# Minibinder mutations against a thiamine pyrophosphate enzyme domain

The target is a thiamine pyrophosphate enzyme TPP-binding domain-containing protein from Actinomycetes.

Target sequence: MLTRDDVLARIARTAEAENAAVFIGNGLNPRALHSLADRDENFYMMGSMGLALPLAIGFSQRSGRTALAVEGDGNTLMGMSAMALAPTARGPLVHIVLDNQAYESTGGQRSPAPGFSFVGIARAARYTTAVSVTDPEEFSAALSEAVGAKQTGFIHVRTAADSGPPPPRVPYHPADITARFTARFRPCDT

Starting binder: GKDEEDKKKFIKVLIVVAIIIIANAIFLEFGKKKGGITEEEREEAIEQLIESLKFMLELWEQEEKQ

In silico complex, binder last:
Amino acid sequence: MLTRDDVLARIARTAEAENAAVFIGNGLNPRALHSLADRDENFYMMGSMGLALPLAIGFSQRSGRTALAVEGDGNTLMGMSAMALAPTARGPLVHIVLDNQAYESTGGQRSPAPGFSFVGIARAARYTTAVSVTDPEEFSAALSEAVGAKQTGFIHVRTAADSGPPPPRVPYHPADITARFTARFRPCDT
Amino acid sequence: GKDEEDKKKFIKVLIVVAIIIIANAIFLEFGKKKGGITEEEREEAIEQLIESLKFMLELWEQEEKQ
């Protein structure tokens, strides 16, 4: 079973190799990504839920640059209305959901999170691809294929429960995150 | 310049961003939780809501200038 850190390290390596932006939803994931592989191209969400995906959609549509929208399952639920827009915006986008609900199966639950099929929603929204993976090699293959397609990919990845102390907080103010990000994608020096 | 249909699609994304921003602002104002976040963290979250809207508006303006 993949860990959060293993998934984020693989995302970071691919984003660097493809000169892709990463929009990463609030929670421990931004802290982990910052600790593992900070880049100006990482747009760290802080305290808000559900914005990583629609920001990534807008960015990729307007810039033509690949965006990776990385979210936990709660963030995805908050921003789910944006999933309906992702394929029609036509920007190159890979939407990645890290699901760490190790103790709750996906069957039978009627709550907003458990028992919900994100892959089913992505298919109904007409994402180009939609897969669920639990294996490191499957994840890397799905990520590489989705990024290479330059379309609207969806990857649901199950992760182990987090262990150990939480990573340090991301040390940037929101305006600094935006300024770093736009400096890398506005001028032509990628 | 992108065509007129791309502009309409972007406006839909902007509307969704605005709606989610409003939802987050409501949660931050009425969902003050003891031990959940500090006042400083709340202020940072609000600042980023504003920065997110500015980011989207700047993406829109780049096409108008190009």

All structures and binding effects described here are computational predictions, not laboratory measurements.

## A to E at position 45, F to Y at 55, L to M at 59, E to Y at 63

On the binder's second helix, A45 touches target G47, F55 sits among target F23, F43, F59, T178, F181 and T182, L59 meets target F59 and R62, and E63 forms a salt bridge with R62. Predicted affinity falls sharply. Y55 loses F23, F59 and T182, suggesting that its hydroxyl suits this largely aromatic pocket poorly, and Y63 gives up the salt bridge.

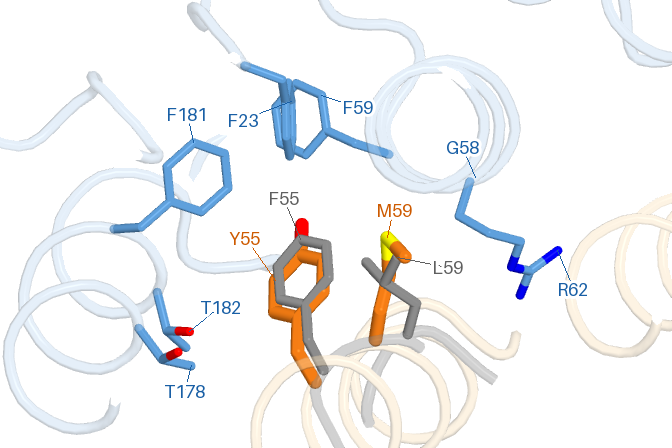
F to Y at position 55 and L to M at 59 near target F23, F59 and R62, with old side chains gray, new ones orange and target residues blue. These views use one predicted model apiece and draw its polar contacts as dashes; only those that persist from model to model count as bonds in the text.

## F to H at position 10, I to W at 20, E to Y at 51, M to I at 56

On the first helix, F10 contacts target G58 and R62, and I20 target G50 and L51. On the second, E51 touches target P174 and A175, and M56 target L55. The mutations are predicted to impair binding severely, leaving no reliable bound structure. Tryptophan may be too bulky for position 20.

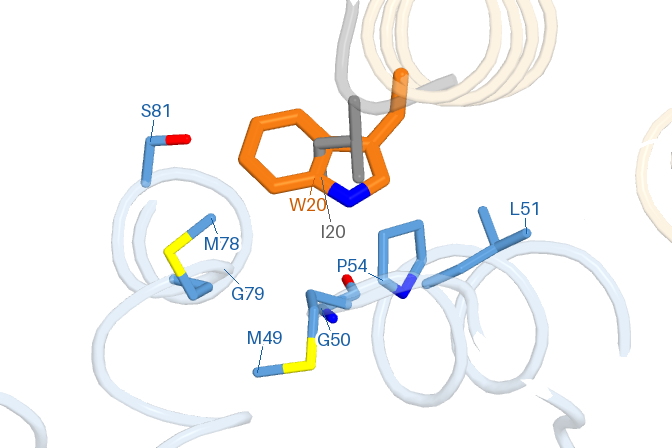
I to W at position 20 near target G50, L51 and M78.

## N to Y at position 24, A to I at 45, Q to A at 48, M to L at 56

Binder N24 hydrogen-bonds to the backbone of target M49, and Q48 to that of target Y44 and M46. A45 and M56 touch target G47 and L55, respectively. Predicted affinity decreases steeply. Neither Y24 nor A48 keeps those bonds, which probably anchor the binder to this loop.

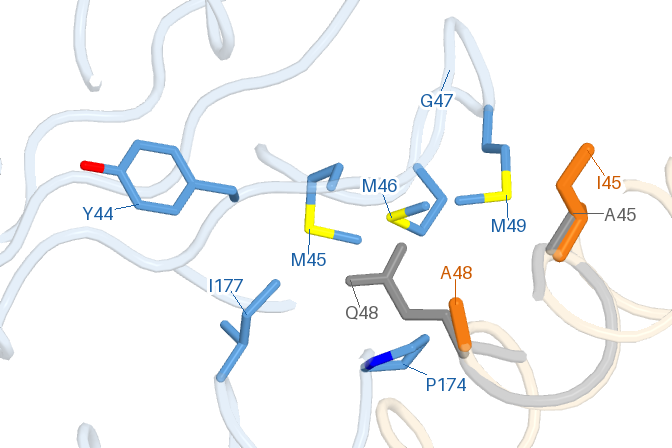
Q to A at position 48 and A to I at 45 beside target Y44, M46 and G47.

## D to E at position 6, A to V at 23, S to P at 52, L to F at 59

Binder D6 bonds through its backbone to target Q61, A23 grazes target M78, S52 touches target L55, and L59 meets target F59 and R62. This round is predicted to diminish binding greatly. The mutated residues keep their partners, but proline may distort the second helix, where E41 and E47 lose contacts.

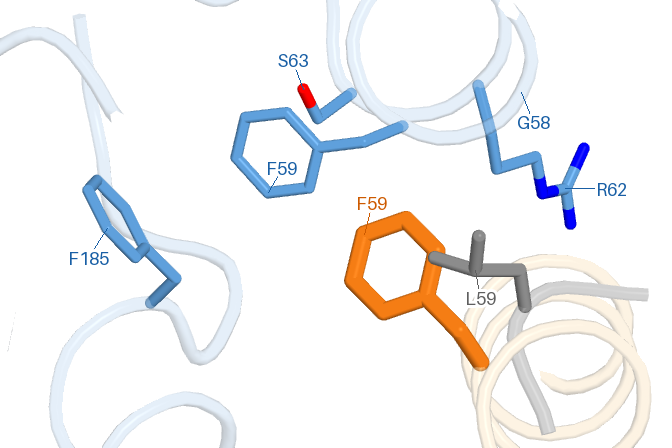
L to F at position 59 near target F59, R62 and S63.

## D to N at position 6, I to F at 21, E to W at 51, L to H at 59

Binder D6 contacts target Q61, I21 target L51, E51 target P174 and A175, and L59 target F59 and R62. Predicted affinity falls steeply, and the binder's placement becomes uncertain. The added rings may crowd the interface.

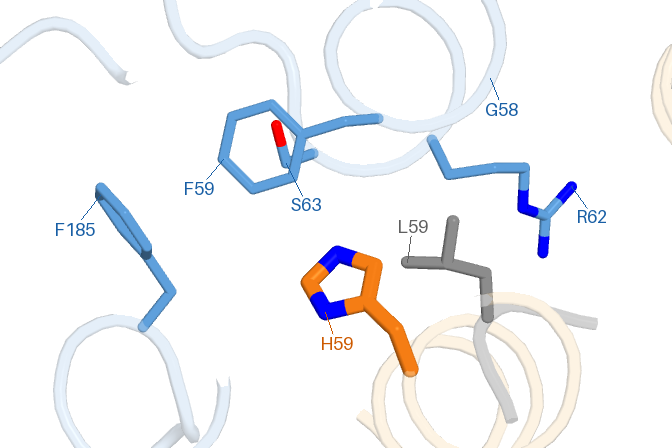
L to H at position 59 near target G58, F59 and R62.

## K to G at position 9, K to M at 12, K to F at 32, Q to N at 48

Binder K9 bonds to target T88 near the like-charged R90, K12 touches target L85, K32 has no stable partner, and Q48 bonds to target Y44 and M46. Predicted affinity is essentially unchanged, so the parent sequence stays. G9 loses T88, while N48 bonds to target M46 and S48, apparently preserving the polar anchor.

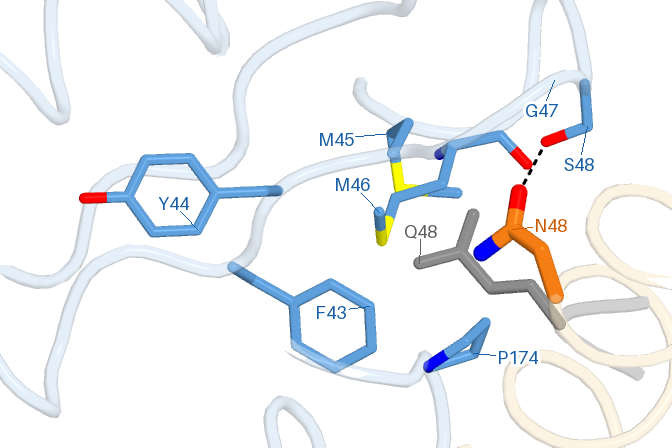
Q to N at position 48 beside target Y44, M46 and S48.

## V to I at position 16, L to P at 28, E to A at 51, L to M at 59

Binder V16 rests against target A82 and L85, and L28 brushes target G47. E51 adjoins target P174 and A175, and L59 target F59 and R62. The set is predicted to impair binding heavily, and no dependable complex emerges. Proline may disrupt the first helix.

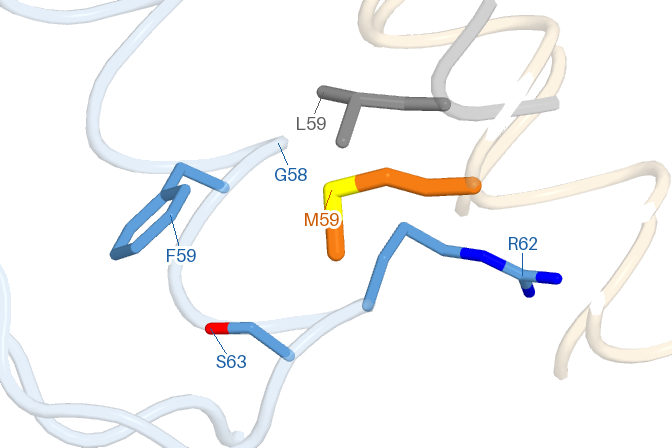
L to M at position 59 near target F59 and R62.

## E to D at position 41, E to K at 44, E to Y at 51, L to F at 59

Binder E41 pairs with target R169, E44 touches target M46 and P174, E51 target P174 and A175, and L59 target F59 and R62. Predicted affinity decreases markedly. D41 keeps the salt bridge, but K44 only skims the target and brings positive charge toward R169, a possible contributor alongside the new aromatic rings.

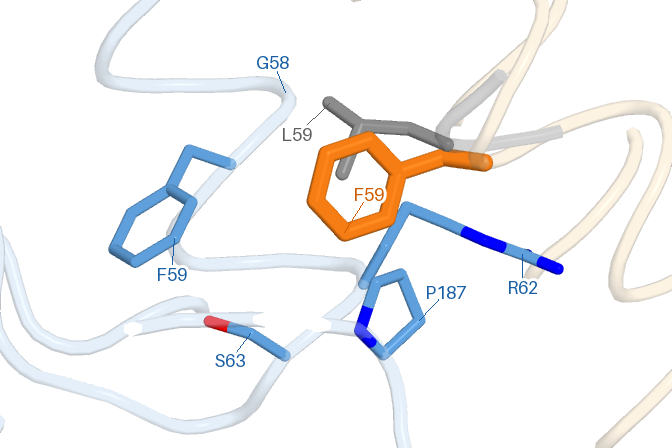
L to F at position 59 near target F59, R62 and P187.

## F to M at position 27, E to Q at 44, S to I at 52, E to D at 58

Binder F27 lacks a stable partner, E44 contacts target M46 and P174, S52 touches target L55, and E58 grazes target T182. Predicted affinity holds about level, and the parent sequence is retained. M27 reaches target M78 and I52 adds target F43, but losses elsewhere may offset this hydrophobic packing.

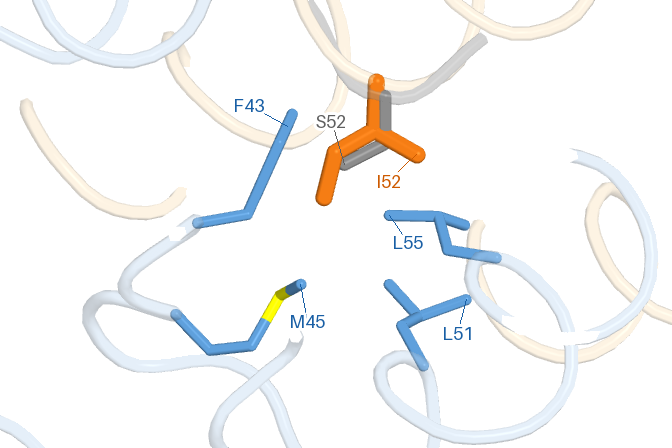
S to I at position 52 near target F43 and L55.

## V to E at position 16, Q to V at 48, E to Y at 51, W to D at 60

Binder V16 contacts target A82 and L85, and E51 target P174 and A175. Q48 bonds to target Y44 and M46, and the W60 backbone to target R62. Predicted affinity falls drastically, with no trustworthy binding geometry. E16 would place charge against a hydrophobic patch, and valine's side chain cannot hydrogen-bond.

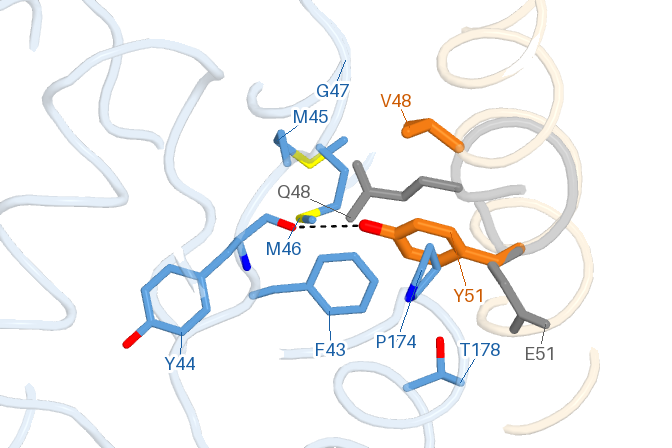
Q to V at position 48 and E to Y at 51 near target M46, P174 and T178.

## K to N at position 2, V to F at 17, I to D at 21, N to S at 24

Binder K2 contacts target Q61 and R62, V17 target P54, and I21 target L51, while N24 bonds to target M49. The mutations are predicted to diminish binding severely, leaving the docking unresolved. F17 may be too large, and D21 too polar beside a leucine.

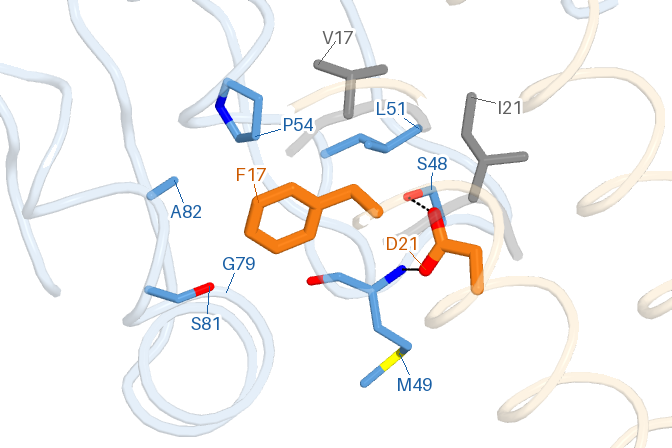
V to F at position 17 and I to D at 21 near target L51 and P54.

## Q to A at position 48, L to K at 49, S to G at 52, L to I at 59

Binder Q48 bonds to target Y44 and M46, L49 brushes target S48 and L51, S52 touches target L55, and L59 target F59 and R62. Predicted affinity decreases sharply. K49 gains a bond to S48, but A48 again forfeits the backbone bonds, and G52 withdraws from L55 and may loosen the helix.

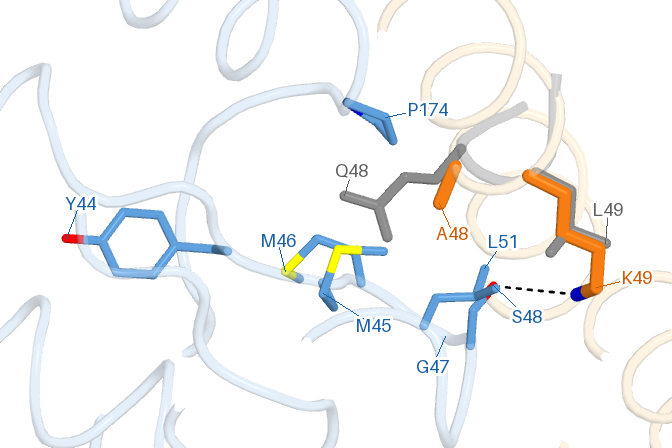
Q to A at position 48 and L to K at 49 beside target M46, S48 and L51.

## E to N at position 41, A to L at 45, E to D at 58, L to V at 59

Binder E41 pairs with target R169, A45 touches target G47, E58 grazes target T182, and L59 meets target F59 and R62. Predicted affinity falls. Binder E44 takes over the R169 salt bridge and D58 pairs with target R186, but the shorter V59 loses F59, perhaps weakening hydrophobic packing.

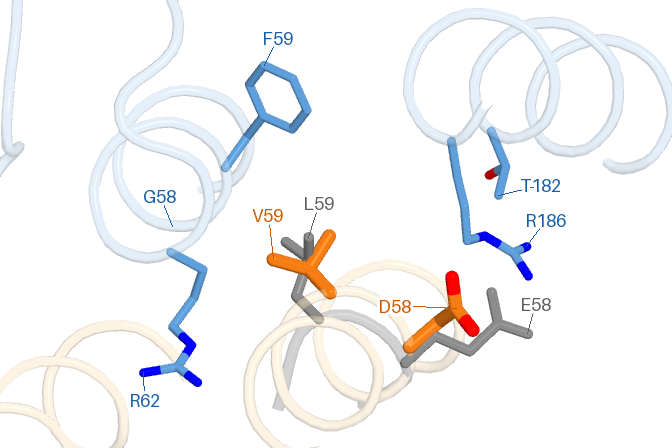
L to V at position 59 and E to D at 58 near target F59, R62 and R186.

## K to R at position 2, F to Y at 10, E to R at 41, E to D at 47

Binder K2 contacts target Q61 and R62, F10 target G58 and R62, E41 target R169, and E47 target P174. Predicted affinity scarcely moves, and the parent sequence stands. Y10 keeps its partners and D47 bonds to target H173. R2 disengages and R41 faces a like charge, suggesting that the original contacts at 2 and 41 are dispensable.

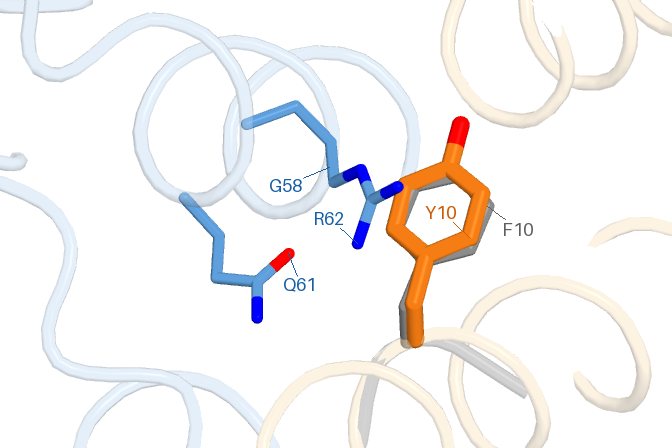
F to Y at position 10 near target G58, Q61 and R62.

## I to L at position 20, Q to E at 48, E to Q at 51, E to I at 63

Binder I20 touches target G50 and L51, Q48 bonds to target Y44 and M46, E51 adjoins target P174 and A175, and E63 pairs with target R62. Predicted affinity rises, and all four mutations enter the parent sequence. L20 reaches target M78 and G79, Q51 adds target T178, and I63 touches R62 without a salt bridge. E48 bonds to the backbone of target M46, G47 and S48, plausibly because a carboxylate suits backbone NH groups, although no mutation is tested alone.

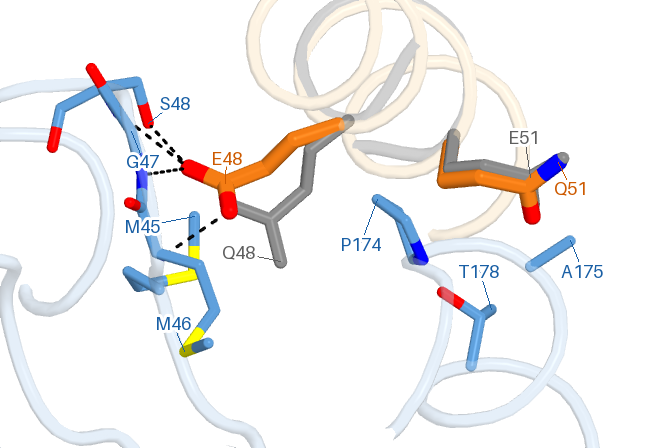
Q to E at position 48 and E to Q at 51 near target M46, G47, S48 and P174.

## D to K at position 6, V to T at 13, G to K at 31, Q to E at 51

Binder D6 bonds through its backbone to target Q61, V13 touches target P54, I57 and L85, G31 has no stable partner, and Q51 meets target P174, A175 and T178. The round is predicted to boost binding and supplies the new parent sequence. T13 loses L85 and the restored E51 loses T178, so the contacts do not explain the gain. Replacing glycine might stabilize the first helix.

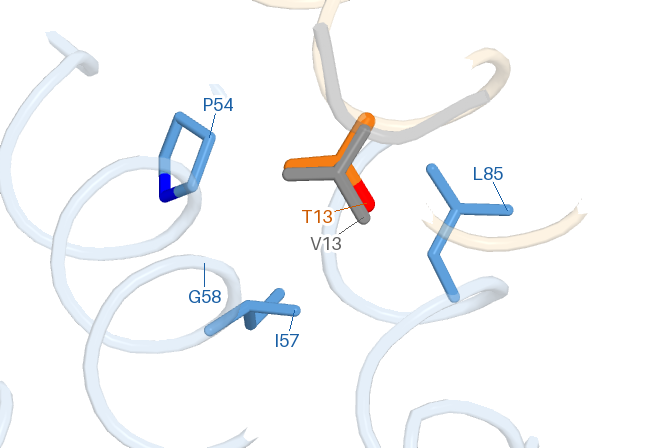
V to T at position 13 near target P54, I57 and L85.

## N to D at position 24, E to R at 41, E to D at 48, E to M at 51

Binder N24 bonds to target M49, E41 now lacks a stable partner, E48 grips the target loop from M46 to S48, and E51 touches target P174 and A175. Predicted affinity decreases. D48 keeps the backbone bonds but loses the one to the S48 side chain, D24 trades its M49 bond for S48, and R41 faces target R169. Weaker anchoring and repulsion may both contribute.

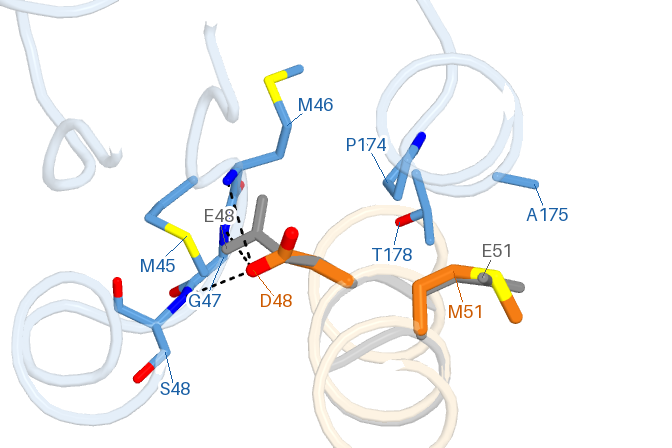
E to D at position 48 and E to M at 51 near target S48, P174 and T178.

## V to D at position 17, E to Y at 41, E to D at 51, L to K at 59

Binder V17 contacts target L51, P54 and L55, E41 remains unpaired, E51 touches target P174 and A175, and L59 meets target G58, F59 and R62. Predicted affinity falls steeply, and no credible complex forms. D17 would bury a charge, and K59 would probably repel R62.

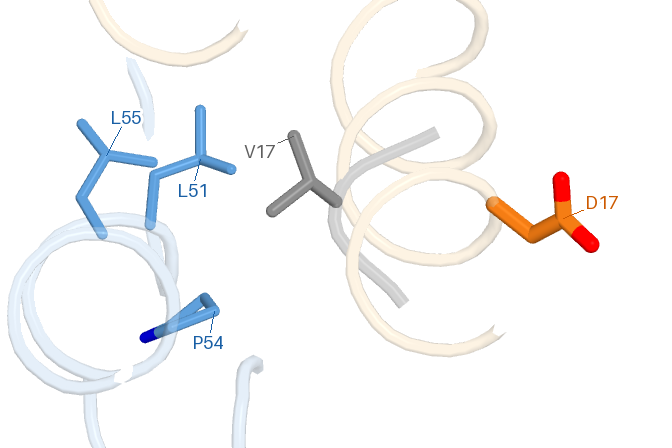
V to D at position 17, overlaid on the earlier design's pose, near target L51, P54 and L55.

## What the predictions favor

The best design carries K6, T13, L20, K31, E48 and I63 in place of the starting residues. Its modelled interface is confident, and its predicted affinity exceeds that of the start.

Final binder: GKDEEKKKKFIKTLIVVAILIIANAIFLEFKKKKGGITEEEREEAIEELIESLKFMLELWEQIEKQ

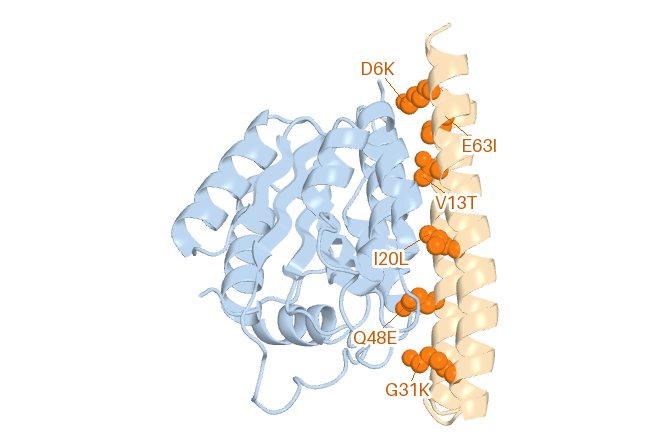
The final complex, with the target pale blue, the binder pale orange and side chains differing from the start as orange spheres.

Because mutations come in groups, individual preferences remain inferences. The predictions favor a hydrophobic center, with binder V16, V17 and L20 covering target L51, P54, M78, A82 and L85, F55 filling the aromatic pocket, and L59 lying against target F59 and R62. They also favor hydrogen bonds to the target loop from M46 to M49, supplied by binder N24 and E48. Position 51 fares best as glutamate or glutamine, and binder E44 offers a negative partner for target R169.

The predictions disfavor charges at binder positions 16, 17 and 21, large rings at 17, 20, 21 and 51, nonpolar side chains at 48, and prolines within the helices. Every replacement of F55 or L59 occurs in a round with lower predicted affinity, so both are best retained.